Sequence edits in a minibinder modelled against a viral A-type inclusion protein

The target is a protein from Bacteroidota annotated as a viral A-type inclusion protein, possibly a single domain of it.

Target sequence: MKYLFFFLAASLLVLTACNNNDSKKDTASAETVLADSLNKQVDDVHIKGMAKMARLSKMQQRTQQLLDSLGKLPAKARQAATPVKEELEGLLKELNYADFAMDKWMTEFYVDHKDTLKDNLSARIEYLRSQQTVAGKVTDAILGSLQKGDSLLQRIR

Starting binder sequence: ERSERLEELEEALENAEEKQEFLKAAEEMYEASGKSPKKKRRLRKAAKFYNDFIKIVEERLEEARE

Backbone model:
Amino acid sequence: MKYLFFFLAASLLVLTACNNNDSKKDTASAETVLADSLNKQVDDVHIKGMAKMARLSKMQQRTQQLLDSLGKLPAKARQAATPVKEELEGLLKELNYADFAMDKWMTEFYVDHKDTLKDNLSARIEYLRSQQTVAGKVTDAILGSLQKGDSLLQRIR
Amino acid sequence: ERSERLEELEEALENAEEKQEFLKAAEEMYEASGKSPKKKRRLRKAAKFYNDFIKIVEERLEEARE
Repeated sequence: MKYLFFFLAASLLVLTACNNNDSKKDTASAETVLADSLNKQVDDVHIKGMAKMARLSKMQQRTQQLLDSLGKLPAKARQAATPVKEELEGLLKELNYADFAMDKWMTEFYVDHKDTLKDNLSARIEYLRSQQTVAGKVTDAILGSLQKGDSLLQRIR
Repeated sequence: ERSERLEELEEALENAEEKQEFLKAAEEMYEASGKSPKKKRRLRKAAKFYNDFIKIVEERLEEARE
């Protein structure tokens, strides 16, 4: 762990803009500004995903409606629809995962880590960088599942 | 662009508020049944963080409307 502390310190020095006759207040202000900016970037990625949640819910409902309709077909037609049923079941699983991933990530980010790193600003900066990636994957799962749903629904028309 | 950002923020706010209302209703359902106190506490916790997120989105809407 000793080398991790040295790497973090080196990263902060790069971020301080250097020349230094700046006081420790200027260095601390730069880290606070960076942490605030990173937190806003994480919030913005999250907002992008949240903006699509009504569409996600409608796609979940539509996919379930189609599955229910296939289940009402006579046995011969129902058996012929098995490939489409399997695609719809796969889509519903992806939509449900994206929904779950959003809830799980929000709990972790806004509750579990609210105050965890308040006393270690450099560690909080690295955490926020990682969370931009994690939130991005959650948002990509939402957008990706919606794109797959749009494509599937066009094909079965 | 500004109108696309406003629409995104408004959609996010509506969806977050709907999610919060659902979580509060689910919490009330478990409270009334007396079942699953762990699920009730998780739902209350989730509703609280949606409240914090709603405040963030409302602030961003205020900024975008200036």

All structures and outcomes here are computed predictions, with no measured affinity behind them.

The first variant applies A12Q and N15D to the starting design, which serves as the template, and it scores far below it. In the template's first helix, Ala12 rests against the target's Ile47, Met50 and Ala51, while Asn15 hydrogen-bonds to the backbone of the latter two and touches Ala54. The variant has no reliable bound model. Glutamine brings a polar group to a nonpolar patch and aspartate cannot donate a hydrogen bond, so either could be responsible.

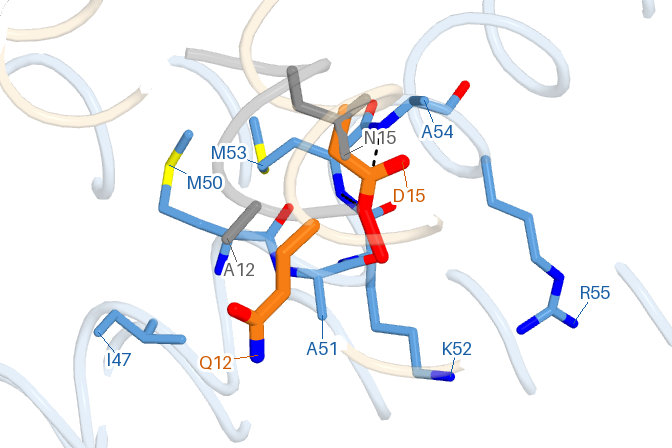
A12Q and N15D near the target's Ile47, Met50, Ala51 and Ala54, with old side chains in gray, new ones in orange and target residues in blue. The close-ups each come from a single predicted structure, whose polar contacts are dashed; only those that persist from model to model count as bonds in the text.

With E11S and F53N, the design ranks far lower and cannot be placed with confidence. The binder's Glu11 touches only the target's Ala51, whereas Phe53, in the second helix, lies against the target's His46, Ile47, Met50, Met106 and Tyr110. Trading this ring for a small amide is the likelier cause.

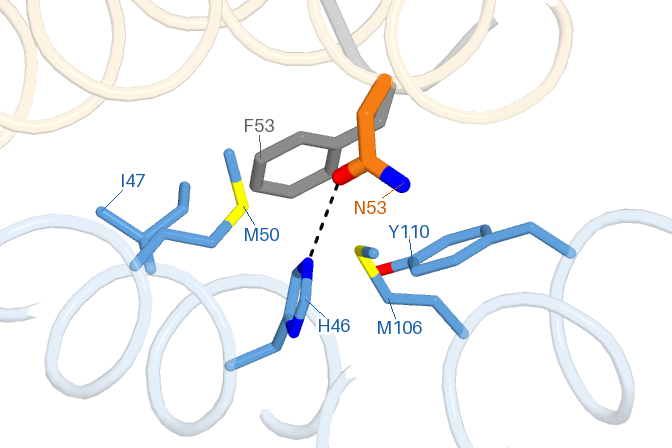
F53N beside the target's His46, Ile47, Met50, Met106 and Tyr110.

A12W with I56Y is expected to hurt greatly. The template's Ile56 contacts the target's Asp43 and Tyr110, and Ala12 sits close to the target's Ile47–Ala51 stretch. No dependable pose emerges, perhaps because one or both aromatic rings are too bulky.

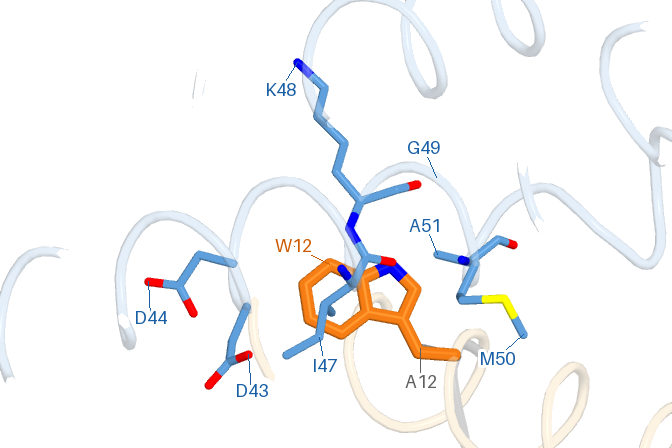
A12W near the target's Ile47, Met50 and Ala51, with the variant laid onto the earlier design's pose.

The pair E8A and R41E scores below the template, and its binding mode is uncertain. Glu8 had rested on the target's Lys48, while Arg41 had no lasting contact. Losing the first interaction may matter, as may adding negative charge to the second helix, which faces several target aspartates.

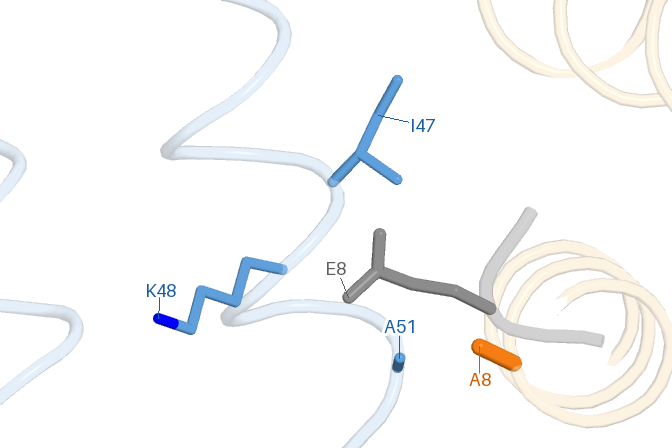
E8A beside the target's Ile47, Lys48 and Ala51.

Combining N15D with F49L gives a design that is inferior by the score and has no trustworthy pose. Besides removing Asn15's hydrogen-bond donor, it shrinks the binder's Phe49, which covers the target's Met106, Thr107 and Val111. The two effects cannot be separated.

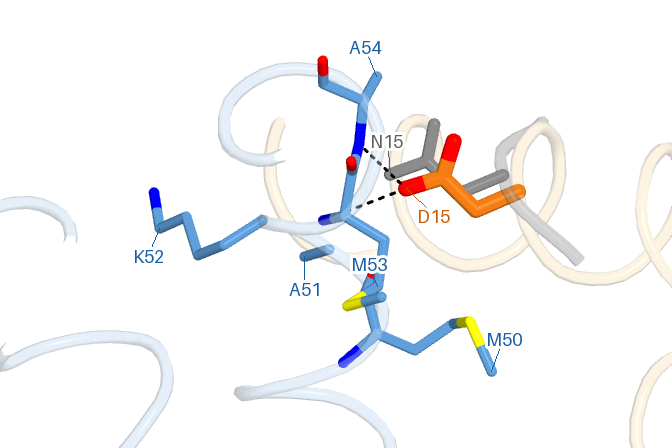
N15D near the target's Met50, Ala51 and Ala54.

Under Y50D and F53A, the modelled interface deteriorates sharply, leaving no well-defined complex. The binder's Tyr50 had hydrogen-bonded to the target's Asp103 and leaned on Met106. An aspartate there would probably repel Asp103, while alanine at position 53 gives up most of the central nonpolar surface.

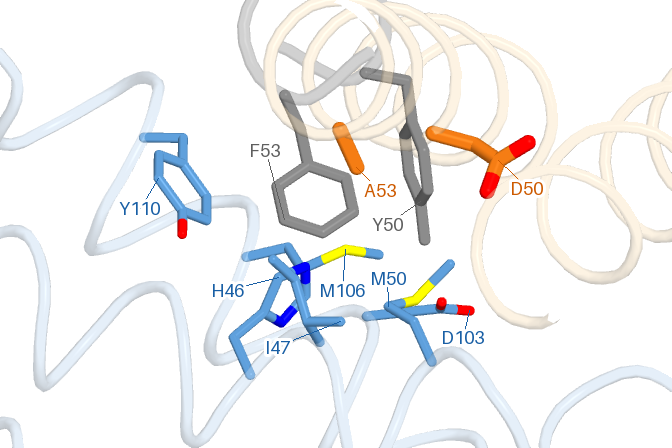
Y50D and F53A with the target's Ile47, Met50, Asp103, Met106 and Tyr110.

F53Y with R60Y ranks about level with the template, which is retained. Tyr53 keeps most of the phenylalanine's contacts, losing the target's Ile47 but adding a hydrogen bond to His46. Arg60 had formed salt bridges with the target's Asp43 and Asp44 and bonded to the Lys40 backbone. Tyr60 instead hydrogen-bonds to Asp43 and lies along Lys40 and Ile47. New salt bridges from the binder's Arg5, Glu8 and Glu63 may offset the lost ones.

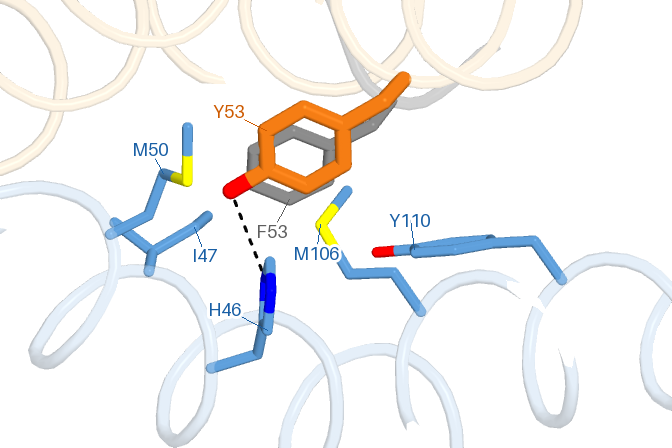
F53Y among the target's His46, Ile47, Met50, Met106 and Tyr110.

E1S and A46L together score above the template and are carried forward. Binder position 1 stays clear of the target before and after. Ala46 had no stable contact either, but Leu46 just reaches the target's Met106, Thr107 and Val111. The binder's Arg5 also pairs with the target's Asp44, and Phe49 meets Lys114. Added nonpolar surface at the interface edge is a plausible reason, although the leucine's contact is light.

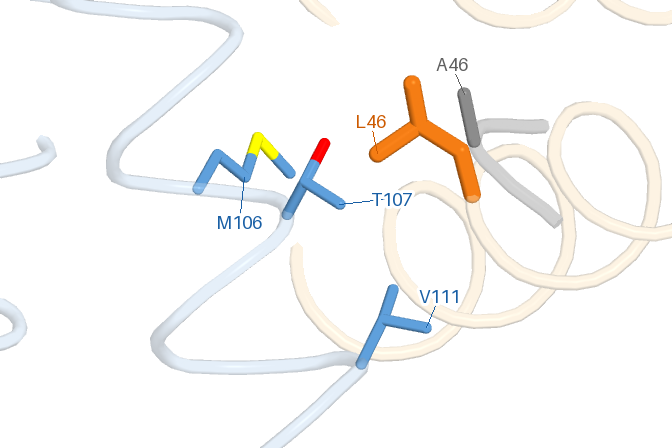
A46L next to the target's Met106, Thr107 and Val111.

The variant with F53Y and V57A ranks far below this new template and yields no convincing pose. Binder residues Phe53 and Val57 both contact the target's Ile47. Since Tyr53 was tolerated earlier, suspicion falls on the shortened residue 57 or on the combination, which might leave Ile47 poorly covered.

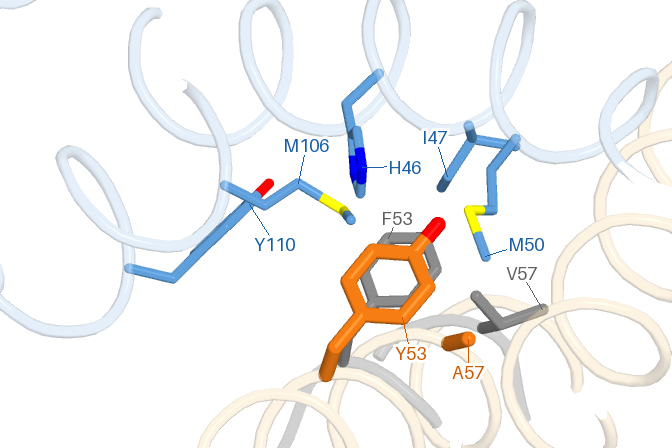
F53Y and V57A around the target's Ile47, with His46, Met50, Met106 and Tyr110.

L9Y with N15M is expected to hurt. Tyr9 contacts the target's Ile47 just as Leu9 did. Met15 lies on the target's Met50, Met53 and Ala54 but gives up the asparagine's backbone hydrogen bonds, and the Arg5 salt bridge also goes. The added packing apparently does not repay these losses.

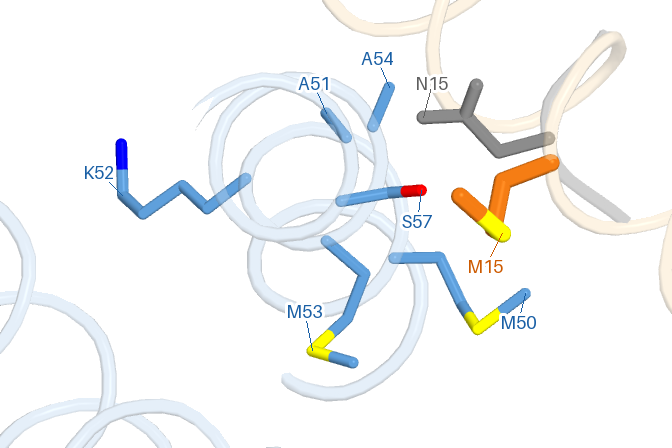
N15M near the target's Met50, Ala51, Met53 and Ala54.

A design bearing E8K and R42I scores far below the template, with no settled binding mode. The first edit puts a positive charge where Glu8 met the target's Lys48, and the second removes Arg42's salt bridge to the target's Asp112. Both plausibly spoil the charge match.

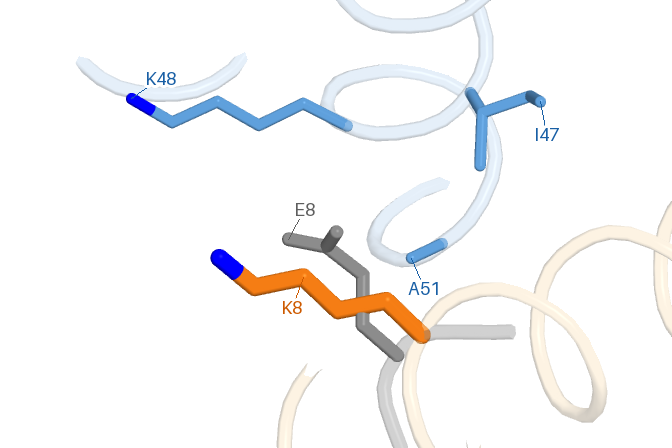
E8K beside the target's Ile47, Lys48 and Ala51.

With L46H and F53M, the modelled interface deteriorates. The binder's new His46 trades leucine's light contacts for a hydrogen bond to the target's Thr107. Met53 on the binder touches the target's His46 and Tyr110 but loses Ile47, Met50 and Met106, suggesting that a flexible chain fills this site less well than a ring.

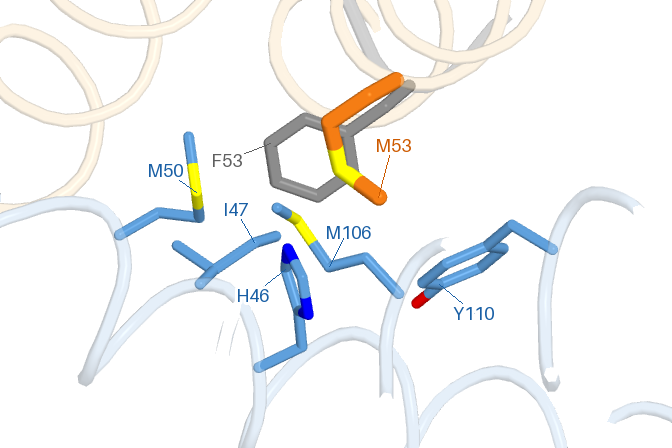
F53M among the target's His46, Ile47, Met50, Met106 and Tyr110.

N15L paired with D52W ranks lower. Leu15 contacts the target's Met50 and Met53 without the backbone hydrogen bonds, and Trp52 rests on the target's Tyr110 in place of Asp52's salt bridge to Lys114. Each edit exchanges a polar interaction for packing, and either exchange could be the costly one.

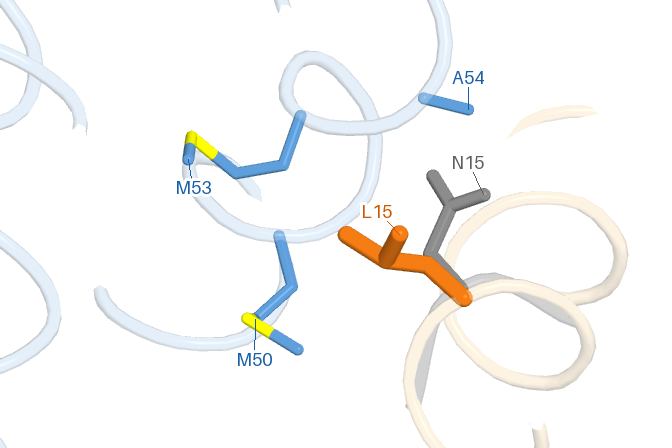
N15L near the target's Met50, Met53 and Ala54, with the old binder laid onto the new pose.

E8N and F53M make the design far inferior by the score, and its placement becomes doubtful. The binder loses both the acid beside the target's Lys48 and its central ring. The drop exceeds that of the earlier F53M variant, so the accompanying edit probably matters too.

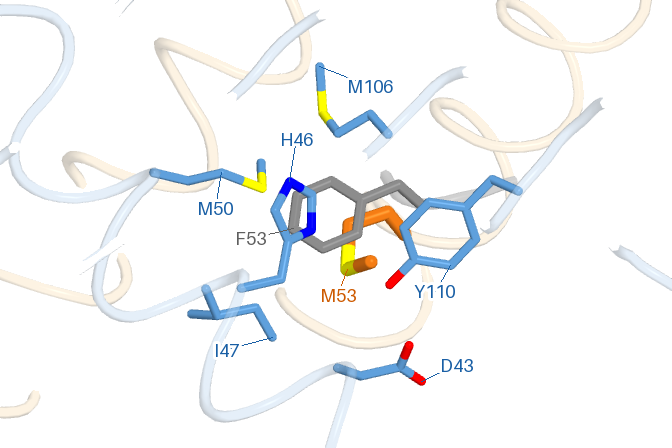
F53M with the target's Asp43, His46, Ile47, Met50, Met106 and Tyr110.

The edits L46T and V57L score below the template. Thr46 only grazes the target's Val111, no longer reaching Met106 or Thr107, while Leu57 keeps valine's contact with Ile47. The binder's Ala12 loses touch with the target's Ile47, and Tyr50 with Met50. The shorter residue 46 may cover too little, or the larger residue 57 may push its neighbours away.

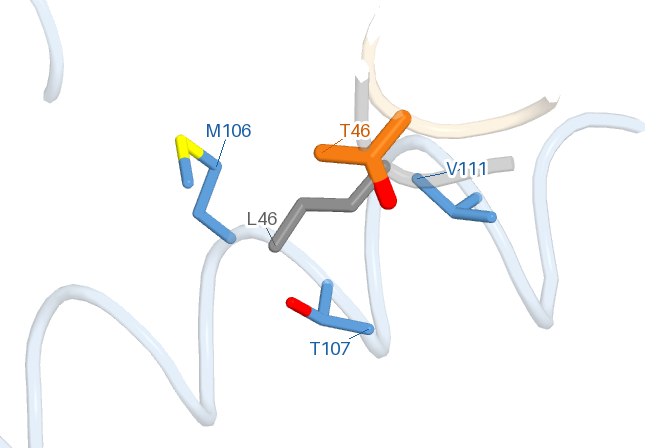
L46T next to the target's Met106, Thr107 and Val111.

A12L with S36D ranks far higher and becomes the template. Binder position 36 lies in a loop and makes no persistent contact in either form. Where Ala12 touched the target's Ile47, Met50 and Ala51, Leu12 touches only Met50, and the binder shifts. Its Arg42 and Lys45 now reach the target's Thr107 and Glu8 moves from Lys48 to Ala51, while Arg5 and Leu9 lose their partners. Leucine, unlike polar glutamine or bulky tryptophan, may favor a better seating, but the contacts alone do not explain so large a gain, and Asp36 may contribute.

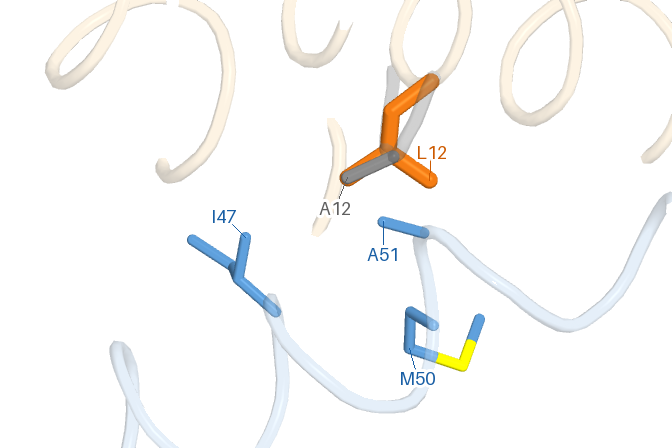
A12L beside the target's Ile47, Met50 and Ala51.

With R5L and F49A, the modelled interface improves, and both edits are kept. Arg5 had no steady partner in the shifted pose, and Leu5 merely brushes the target's Tyr3. Phe49 had contacted the target's His46, Met106 and Tyr110, of which Ala49 retains only Met106. Meanwhile the binder's Leu46, Asp52 and Phe53 gain contacts with the target's Asp103, Tyr110 and Met106, respectively, although Arg42 loses its bond to Thr107 and Arg60 its bridge to Asp43. Removing the ring may let the second helix settle closer in this pose.

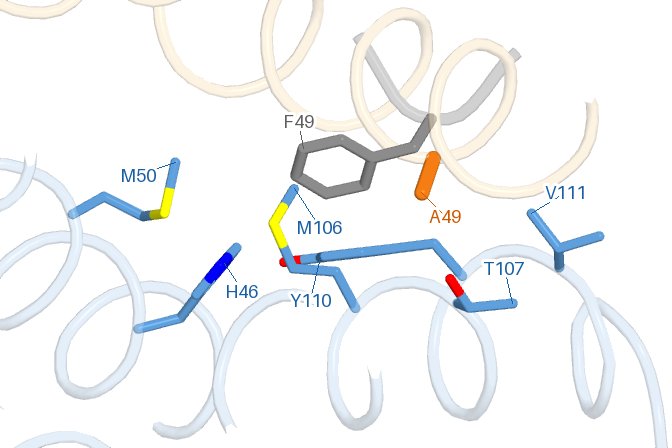
F49A with the target's His46, Met106 and Tyr110.

I56L together with R60V is inferior by the score. Leu56 keeps the target's Asp43 but exchanges Tyr110 for Ile47. Val60 scarcely reaches Ile47 and can reproduce neither arginine's salt bridge to the target's Asp44 nor its hydrogen bond to the Lys40 backbone. That lost polar anchor is the likelier explanation.

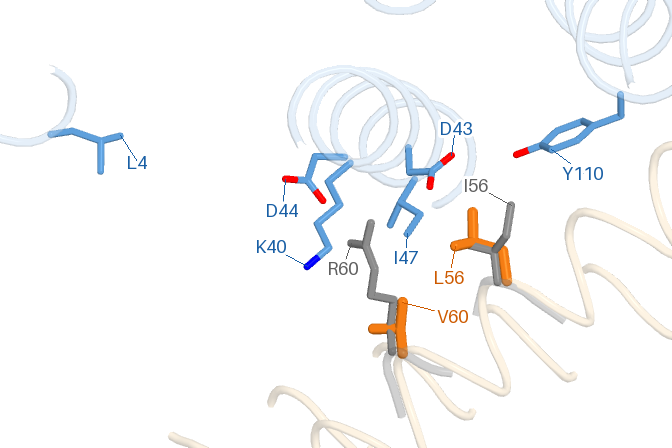
I56L and R60V near the target's Lys40, Asp43, Asp44, Ile47 and Tyr110.

K45E and F53E are expected to hurt severely. Lys45 had touched the target's Thr107 and paired with Asp112, whereas Glu45 sets a like charge beside that aspartate. Glu53 hydrogen-bonds to the target's His46 and still touches Met50, but loses Ile47 and Met106, and the pose moves. Charge repulsion and an acid in a nonpolar site probably both contribute.

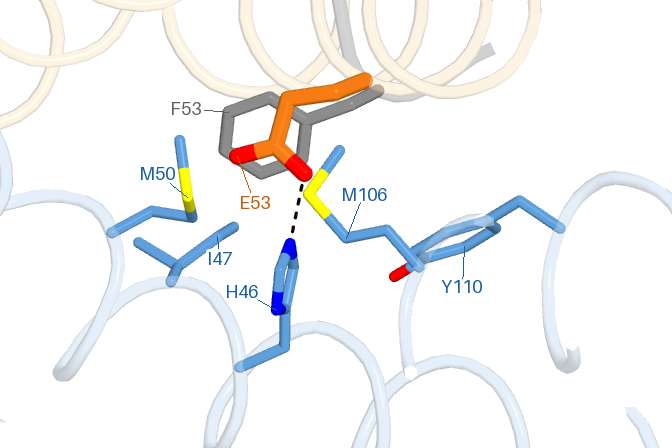
F53E among the target's His46, Ile47, Met50, Met106 and Tyr110.

The best design overall carries E1S, R5L, A12L, S36D, A46L and F49A. It ranks far above the starting design, and its interface is predicted with confidence.

Final binder sequence: SRSELLEELEELLENAEEKQEFLKAAEEMYEASGKDPKKKRRLRKLAKAYNDFIKIVEERLEEARE

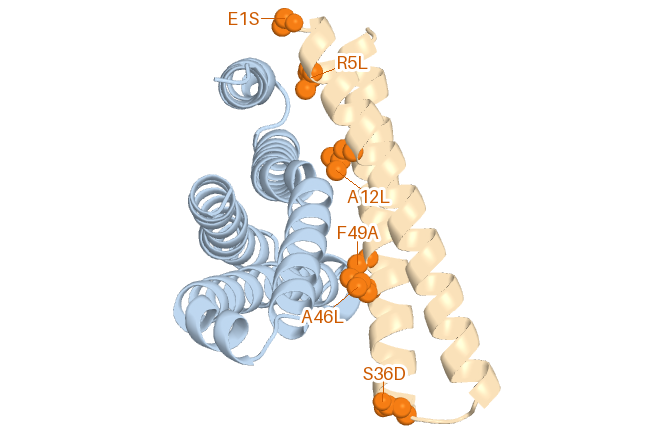
The final complex, with the target in pale blue, the binder in pale orange and side chains that differ from the start as orange spheres.

The predictions favor a binder whose second helix covers the target's His46, Ile47, Met50, Met106 and Tyr110. At its centre is an aromatic residue at binder position 53, best supported as phenylalanine, flanked by Tyr50 and Ile56. Leucine suits binder positions 12 and 46, and in the final pose alanine suffices at 49. Around this core, the models favor complementary charges: the binder's Lys45 with the target's Asp112, Asp52 with Lys114, Arg60 with Asp44, and Glu63 with Lys40.

The predictions disfavor non-aromatic residues at binder position 53, glutamine or tryptophan at 12, valine at 60, and acids facing the target's Asp103 or Asp112. Variants replacing the binder's Glu8 or Asn15 also ranked lower, although neither residue is among the final contacts. Because every edit came with a partner, these preferences remain inferences from pairs.